# Reading side-chain swaps in a minibinder for a ubiquitin-like domain

The target is a ubiquitin-like domain-containing protein from Agaricomycotina.

Target sequence: MSEDQAQEHQEQKVEDSNPTINIKVATAAGEEVFFKIKRSTKLSKLQGAYANKVGKDVSSIRFLYEGVRINDDDTPASLDMEDNDTIDVMVEQVGGSL

Starting minibinder: SNVEDFPVPITVKGPSGRTWTVIFYAFLEGREVDYIAAGTEPKDKPSTAEEDIAEFAAVIAKHERAGKAELLKMVRARLAARQ

In silico complex, binder last:
Amino acid sequence: MSEDQAQEHQEQKVEDSNPTINIKVATAAGEEVFFKIKRSTKLSKLQGAYANKVGKDVSSIRFLYEGVRINDDDTPASLDMEDNDTIDVMVEQVGGSL
Amino acid sequence: SNVEDFPVPITVKGPSGRTWTVIFYAFLEGREVDYIAAGTEPKDKPSTAEEDIAEFAAVIAKHERAGKAELLKMVRARLAARQ
Repeated sequence: MSEDQAQEHQEQKVEDSNPTINIKVATAAGEEVFFKIKRSTKLSKLQGAYANKVGKDVSSIRFLYEGVRINDDDTPASLDMEDNDTIDVMVEQVGGSL
Repeated sequence: SNVEDFPVPITVKGPSGRTWTVIFYAFLEGREVDYIAAGTEPKDKPSTAEEDIAEFAAVIAKHERAGKAELLKMVRARLAARQ
């Protein structure tokens, strides 16, 4: 951010509520799907889109950010995600535990 | 009632000449239609992660204007017909 604006203190609030970031969703098998999503959009939308794209029930997929399960109310903003961050995906039955 | 069940796939060549498959997933945010974009990096030519990310962003930016208008029309038609 080369414009630290030594005087303007809050004009970014409107812009910050809408910025997008790129997120990579990766499986243990090495499959990757790129997403572009607003920082304010609930990650449940990304989860549903991913499940649709791979043809699986979203309830059968576990999404982790930095090893922590993503909750229904999380957004990229609430998790303080940065551009190009990765979400890890695990299919619930792949773990072999019942 | 969920517009995210309405994917709009496109297949387009990016600036590098690689072929991208991008799907726009629409949903309602209050009274407005919004969407997220999903894509898989092409493997027909070697690339770095930085090139993939930059090209994905460029592909989305180019098609967001035209794709958004078409997506909104399709979503509106579905909402008018919904039960």

All structures and binding outcomes here are computer predictions, not laboratory measurements.

## Mutant 1

What does F56M, in the binder's first helix, do to the starting design, our first parent?

Prediction: Computed binding goes down sharply. Phe56 lies against target Phe34, Phe35 and Lys36, whereas methionine reaches only Phe34. A broad ring probably covers this strand better than a flexible chain.

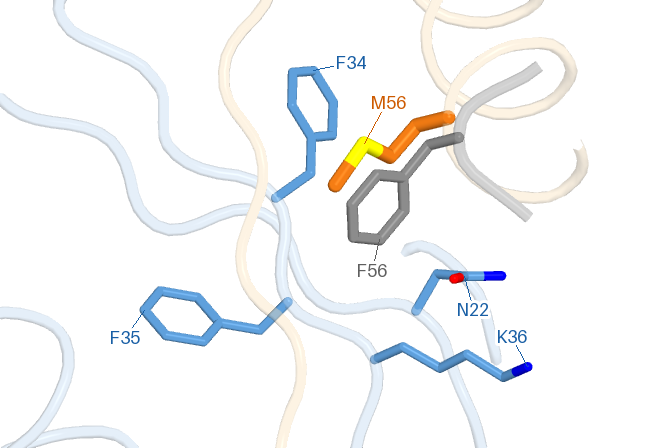
F56M beside target Asn22, Phe34, Phe35 and Lys36, with the old side chain gray, the new one orange and target residues blue. These views use one predicted model apiece and draw its polar contacts as dashes; the text follows the consensus of the predictions, so the two can differ.

## Mutant 2

How does G39D, in the binder's third strand, compare with the parent?

Prediction: It is predicted to diminish binding greatly. Gly39 shares a backbone hydrogen bond with target Phe34, and the mutant has no reliable bound arrangement. The paired strands may leave little room for aspartate.

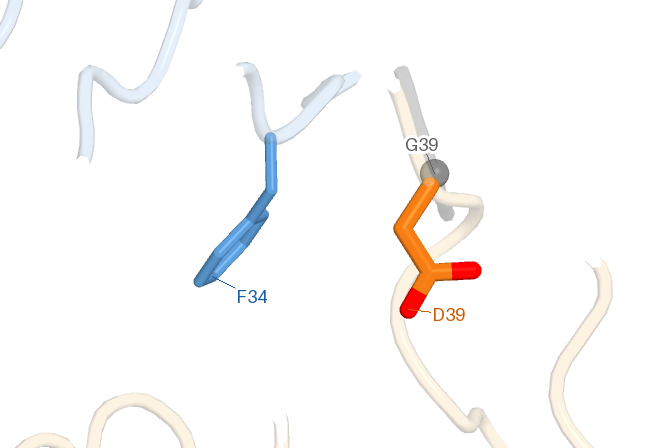
G39D beside target Phe34.

## Mutant 3

What follows from E41H, in a binder loop?

Prediction: Computed binding goes up. Glu41 rests on target Phe34 but sits near the similarly charged target Glu32. Histidine only grazes Phe34, so relief of repulsion is the likelier benefit. Binder Lys43 also gains a hydrogen bond to the backbone of target Gly30. This mutant becomes the parent.

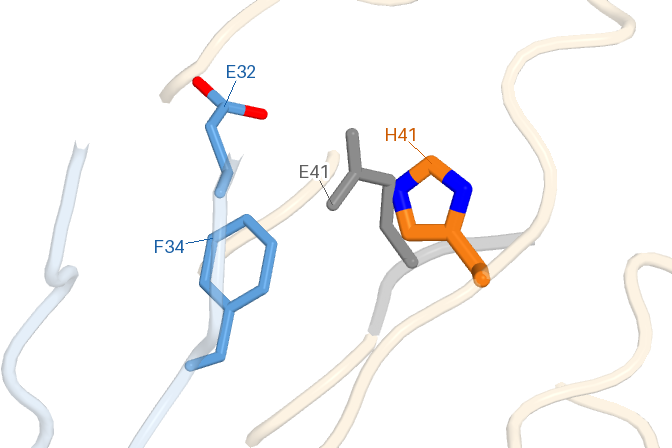
E41H with target Glu32 and Phe34.

## Mutant 4

What happens with T21S+Y35F+I53D, in the binder's second strand, third strand and first helix respectively?

Prediction: The combination is predicted to boost binding greatly. Ser21 hydrogen-bonds to target Lys53, which threonine only brushed. Binder Ile53 lay against target Asn22, Phe34 and Asn84; aspartate keeps Asn84 and forms a salt bridge with target Lys24. Binder Phe35 lightly touches target Lys36 and Ile37, where tyrosine had no lasting contact.

The new polar pairings plausibly help, but no single swap can take the credit. All three carry forward.

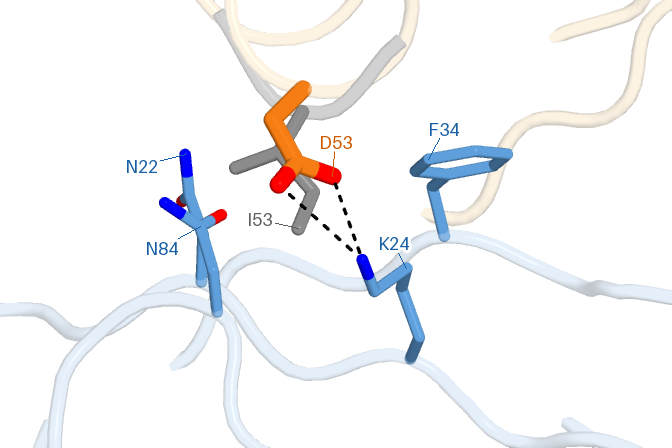
I53D among target Asn22, Lys24, Phe34 and Asn84.

## Mutant 5

Where does E4T+F27Q+I60E, spanning two binder strands and the first helix, take binding?

Prediction: Computed binding falls steeply. Thr4 loses glutamate's contact with target Asn52, and Gln27 keeps target Lys45 but loses target Thr41. Glu60 gains a salt bridge to target Lys36, yet binder Phe56 loses contact with that lysine and with target Asn22. Lost packing may outweigh the new bridge, though the swaps' effects cannot be separated.

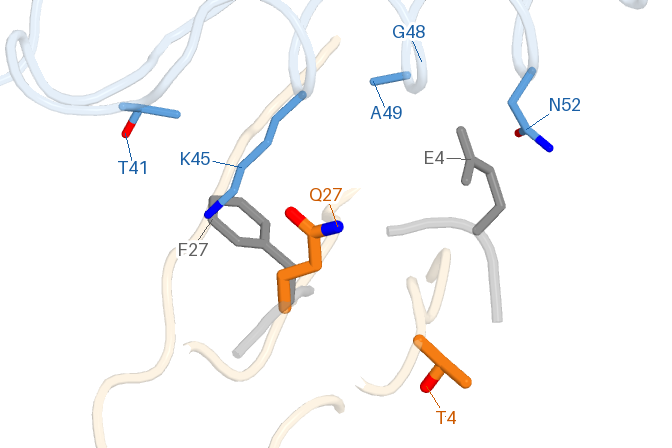
F27Q and E4T near target Thr41, Lys45, Ala49 and Asn52.

## Mutant 6

What is the effect of E64N, further along the binder's first helix?

Prediction: Computed binding goes down. Glu64 forms a salt bridge with target Lys36, while the shorter, neutral asparagine finds no steady partner. Charge and reach both seem useful here.

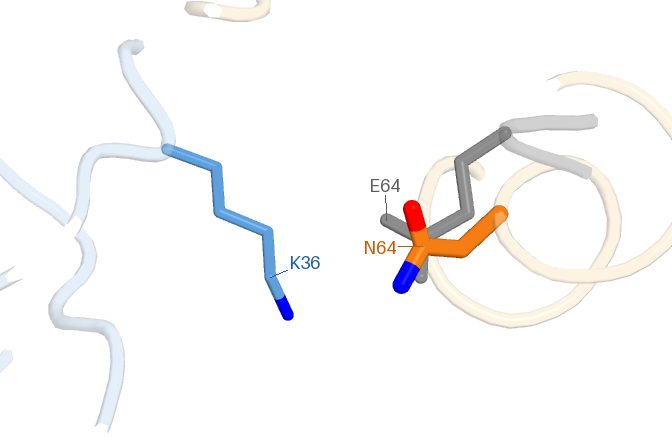
E64N beside target Lys36.

## Mutant 7

How does the parent respond to I23T, in its second strand?

Prediction: Computed binding holds about level, and the parent stays. Both side chains lean on target Lys53. Threonine adds a hydrogen bond to it, while binder Thr40 loses contact with it, so the changes may cancel.

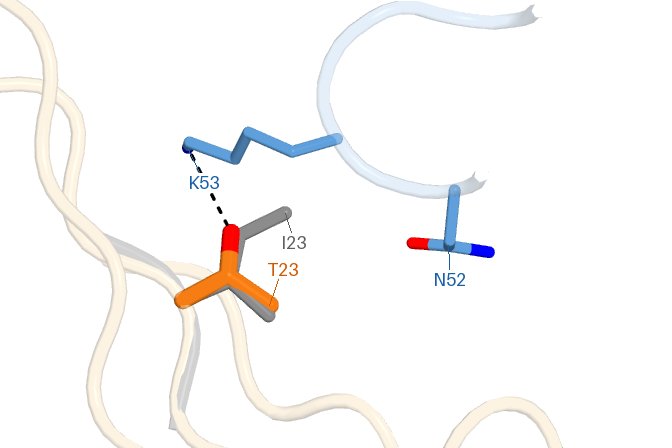
I23T with target Asn52 and Lys53.

## Mutant 8

What comes of E4Q+I36Y+G39D, in the binder's first and third strands?

Prediction: These swaps are predicted to diminish binding greatly. Gln4 lets go of target Asn52. Tyr36 keeps isoleucine's contacts with target Phe35 and Ile37 but trades target Lys45 for Ala49. Asp39 loses the backbone hydrogen bond to target Phe34. Given mutant 2, G39D could explain the drop by itself.

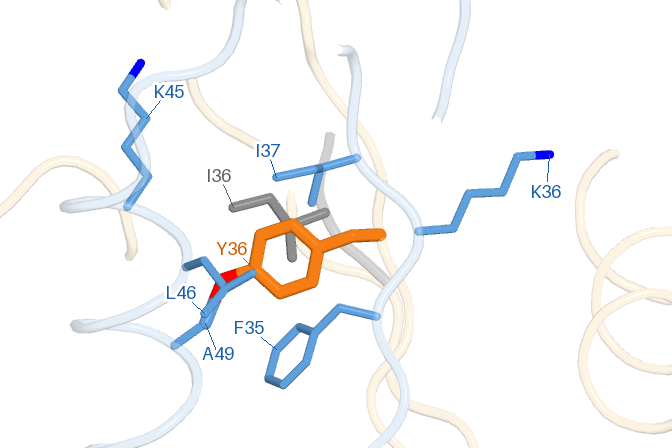
I36Y among target Phe35, Ile37, Lys45, Leu46 and Ala49.

## Mutant 9

What does removing a hydroxyl with Y25F, in the binder's second strand, do?

Prediction: Computed binding goes up. Tyr25 hydrogen-bonds to Asn52 and the backbone of Ala49 on the target helix. Phenylalanine gives up those bonds but still lies against both residues. Nearby contacts shift: binder Phe27 moves from target Thr41 to Ala49, and binder Asp34 settles against target Thr41 and Lys45.

A hydroxyl must shed water to enter an interface, and its bonds here may not repay that cost. This mutant is the new parent.

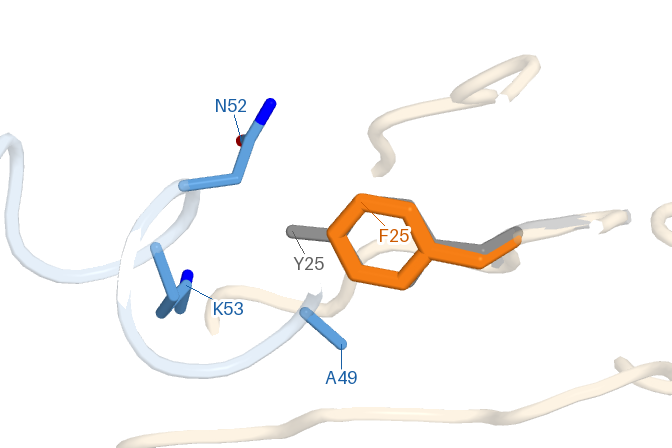
Y25F beside target Ala49, Asn52 and Lys53.

## Mutant 10

How does D53S, in the binder's first helix, fare?

Prediction: It is predicted to diminish binding. Serine loses aspartate's salt bridge with target Lys24 and only skims target Phe34 and Asn84. It probably offers too little surface to make up for the charge.

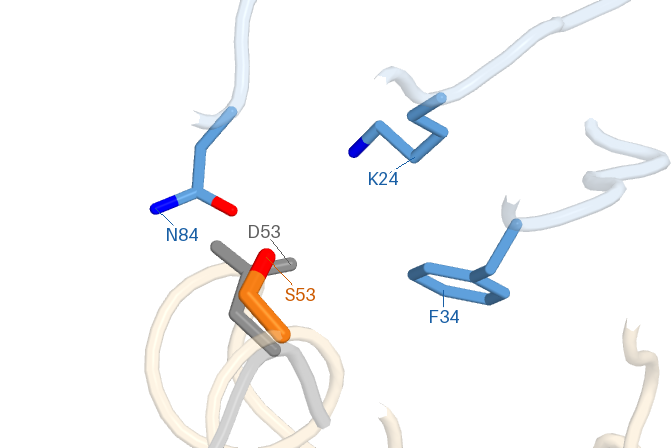
D53S with target Lys24, Phe34 and Asn84.

## Mutant 11

What about V22M+I36Y+A37G, in the binder's second and third strands?

Prediction: Computed binding drops far below the parent's. Met22 loses valine's faint contact with target Lys53, while Gly37 preserves the backbone bond to target Lys36. Ile36 nestles among target Phe35, Ile37, Lys45 and Leu46, but tyrosine meets only Ile37 and Thr41. A poor fit between the target's strand and helix is plausible, although glycine may also loosen the binder's strand.

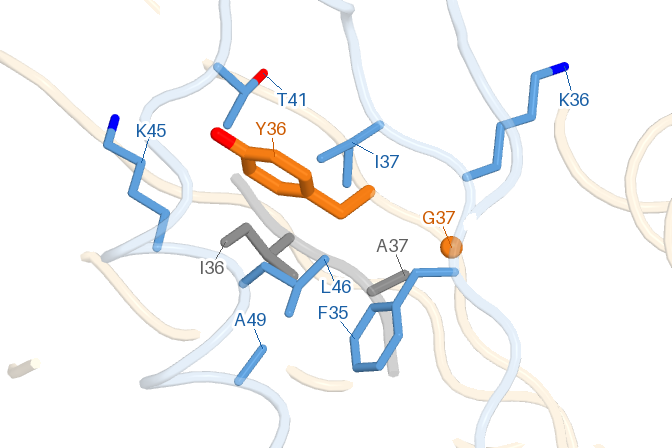
I36Y and A37G near target Phe35, Lys36, Ile37, Thr41, Lys45 and Leu46.

## Mutant 12

What does I60K, in the binder's first helix, bring?

Prediction: Computed binding goes down sharply. Ile60 scarcely reaches target Lys36, whereas lysine lies against it, suggesting repulsion between positive charges. Binder Phe27 and Asp34 also lose packing around the target helix.

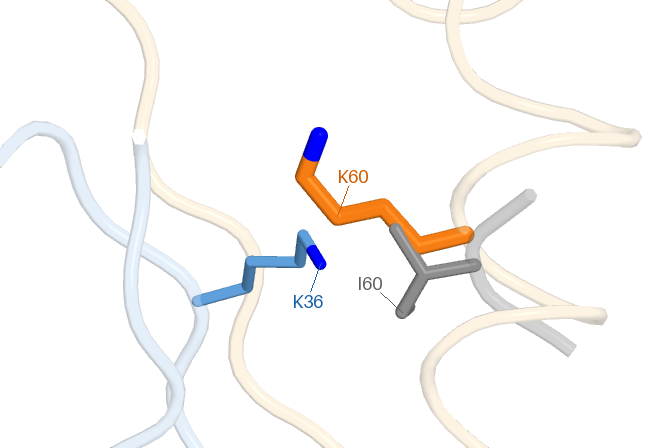
I60K beside target Lys36.

## Mutant 13

How does F27L+D34G+I36L, in the binder's second and third strands, play out?

Prediction: The trio is predicted to diminish binding greatly. Leu27 keeps target Lys45 but loses target Ala49. Gly34 gives up aspartate's hydrogen bond to target Thr41 and salt bridge to Lys45. Leu36 still meets target Phe35 and Ile37 but exchanges target Lys45 and Leu46 for Ala49. All three alter the grip around the target helix, so the cost may be shared.

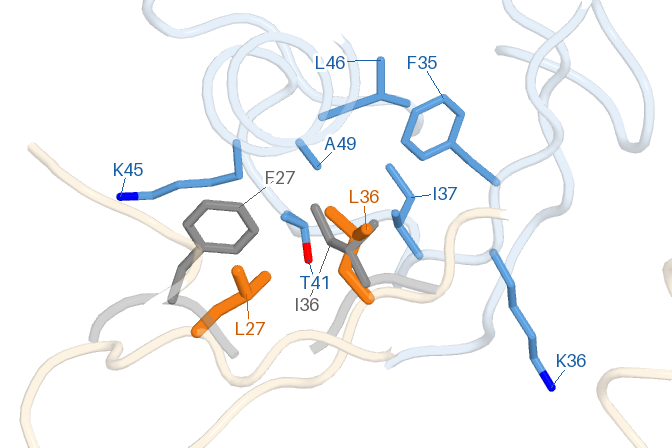
I36L and F27L among target Phe35, Ile37, Lys45, Leu46 and Ala49.

## Mutant 14

What happens when D53F puts a ring on the binder's first helix?

Prediction: Computed binding is essentially unchanged, so the parent keeps aspartate. The salt bridge disappears, but phenylalanine spreads across target Asn22, Ile23, Lys24, Phe34 and Asn84. Broad packing apparently can replace the charge pair, whereas serine supplied neither.

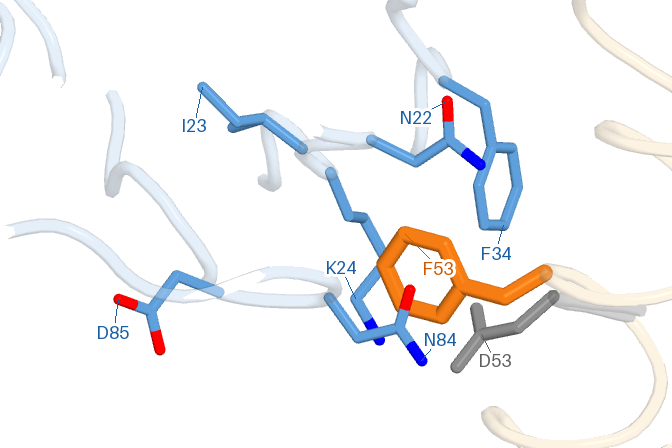
D53F among target Asn22, Ile23, Lys24, Phe34 and Asn84.

## Mutant 15

How does F25K, in the binder's second strand, compare?

Prediction: Computed binding goes down. Lysine only brushes target Ala49 and Asn52, which the ring covered, and binder Glu29 loses its salt bridge with target Lys45. This patch seems to prefer a flat, nonpolar partner.

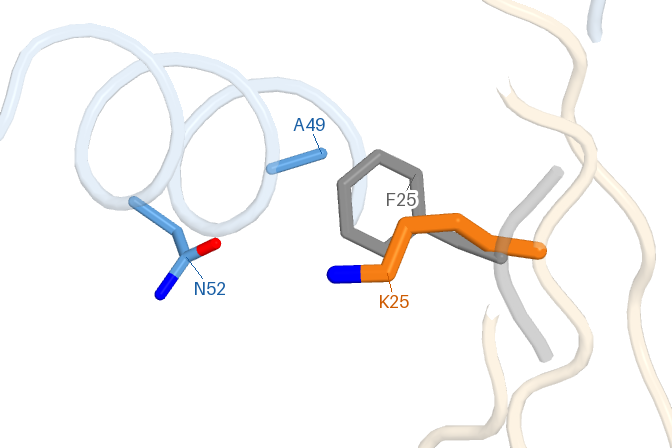
F25K beside target Ala49 and Asn52.

## Mutant 16

What results from W20D, in the same binder strand?

Prediction: It is predicted to diminish binding severely. Trp20 rests against target Phe34, and with aspartate the binder cannot be placed with confidence. A small, charged residue probably removes nonpolar cover from that ring and may also unsettle the binder's fold.

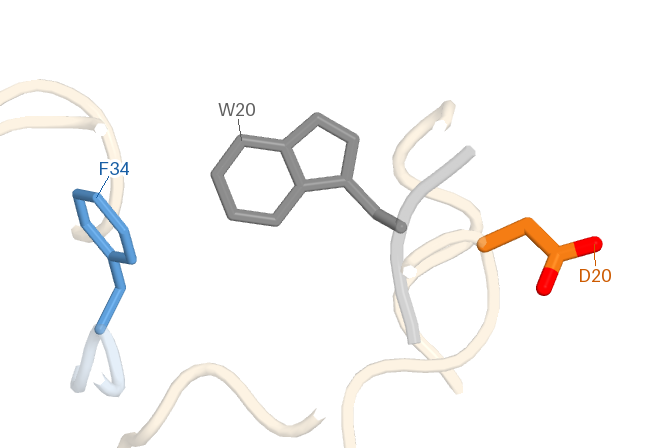
W20D laid onto the parent's pose, beside target Phe34.

## What the predictions favor

The best design overall is mutant 9, which carries T21S+Y25F+Y35F+E41H+I53D and has far better computed binding than the start.

Its sequence: SNVEDFPVPITVKGPSGRTWSVIFFAFLEGREVDFIAAGTHPKDKPSTAEEDDAEFAAVIAKHERAGKAELLKMVRARLAARQ

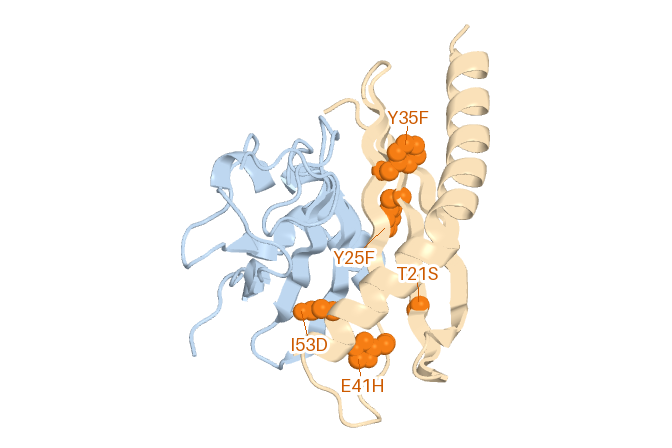
The final complex, with the target pale blue, the binder pale orange and side chains that differ from the start as orange spheres.

The predictions favor a binder strand that pairs through Ala37 and Gly39 with the backbone of target Lys36 and Phe34, while binder aromatics Trp20 and Phe56 cover that phenylalanine. Against the target helix, they favor phenylalanine at binder position 25. Binder Phe27, Asp34 and Ile36 also look worth keeping, though they are changed only in combinations.

The target's lysines invite acidic or polar partners: binder Glu64 for target Lys36, binder Asp53 for target Lys24 and, less certainly, binder Ser21 for target Lys53. There is some freedom, since binder position 53 also accepts phenylalanine and position 23 accepts threonine.

On the binder, the predictions argue against aspartate at 20 or 39, lysine at 25 or 60, glutamate at 41, serine at 53, methionine at 56 and asparagine at 64.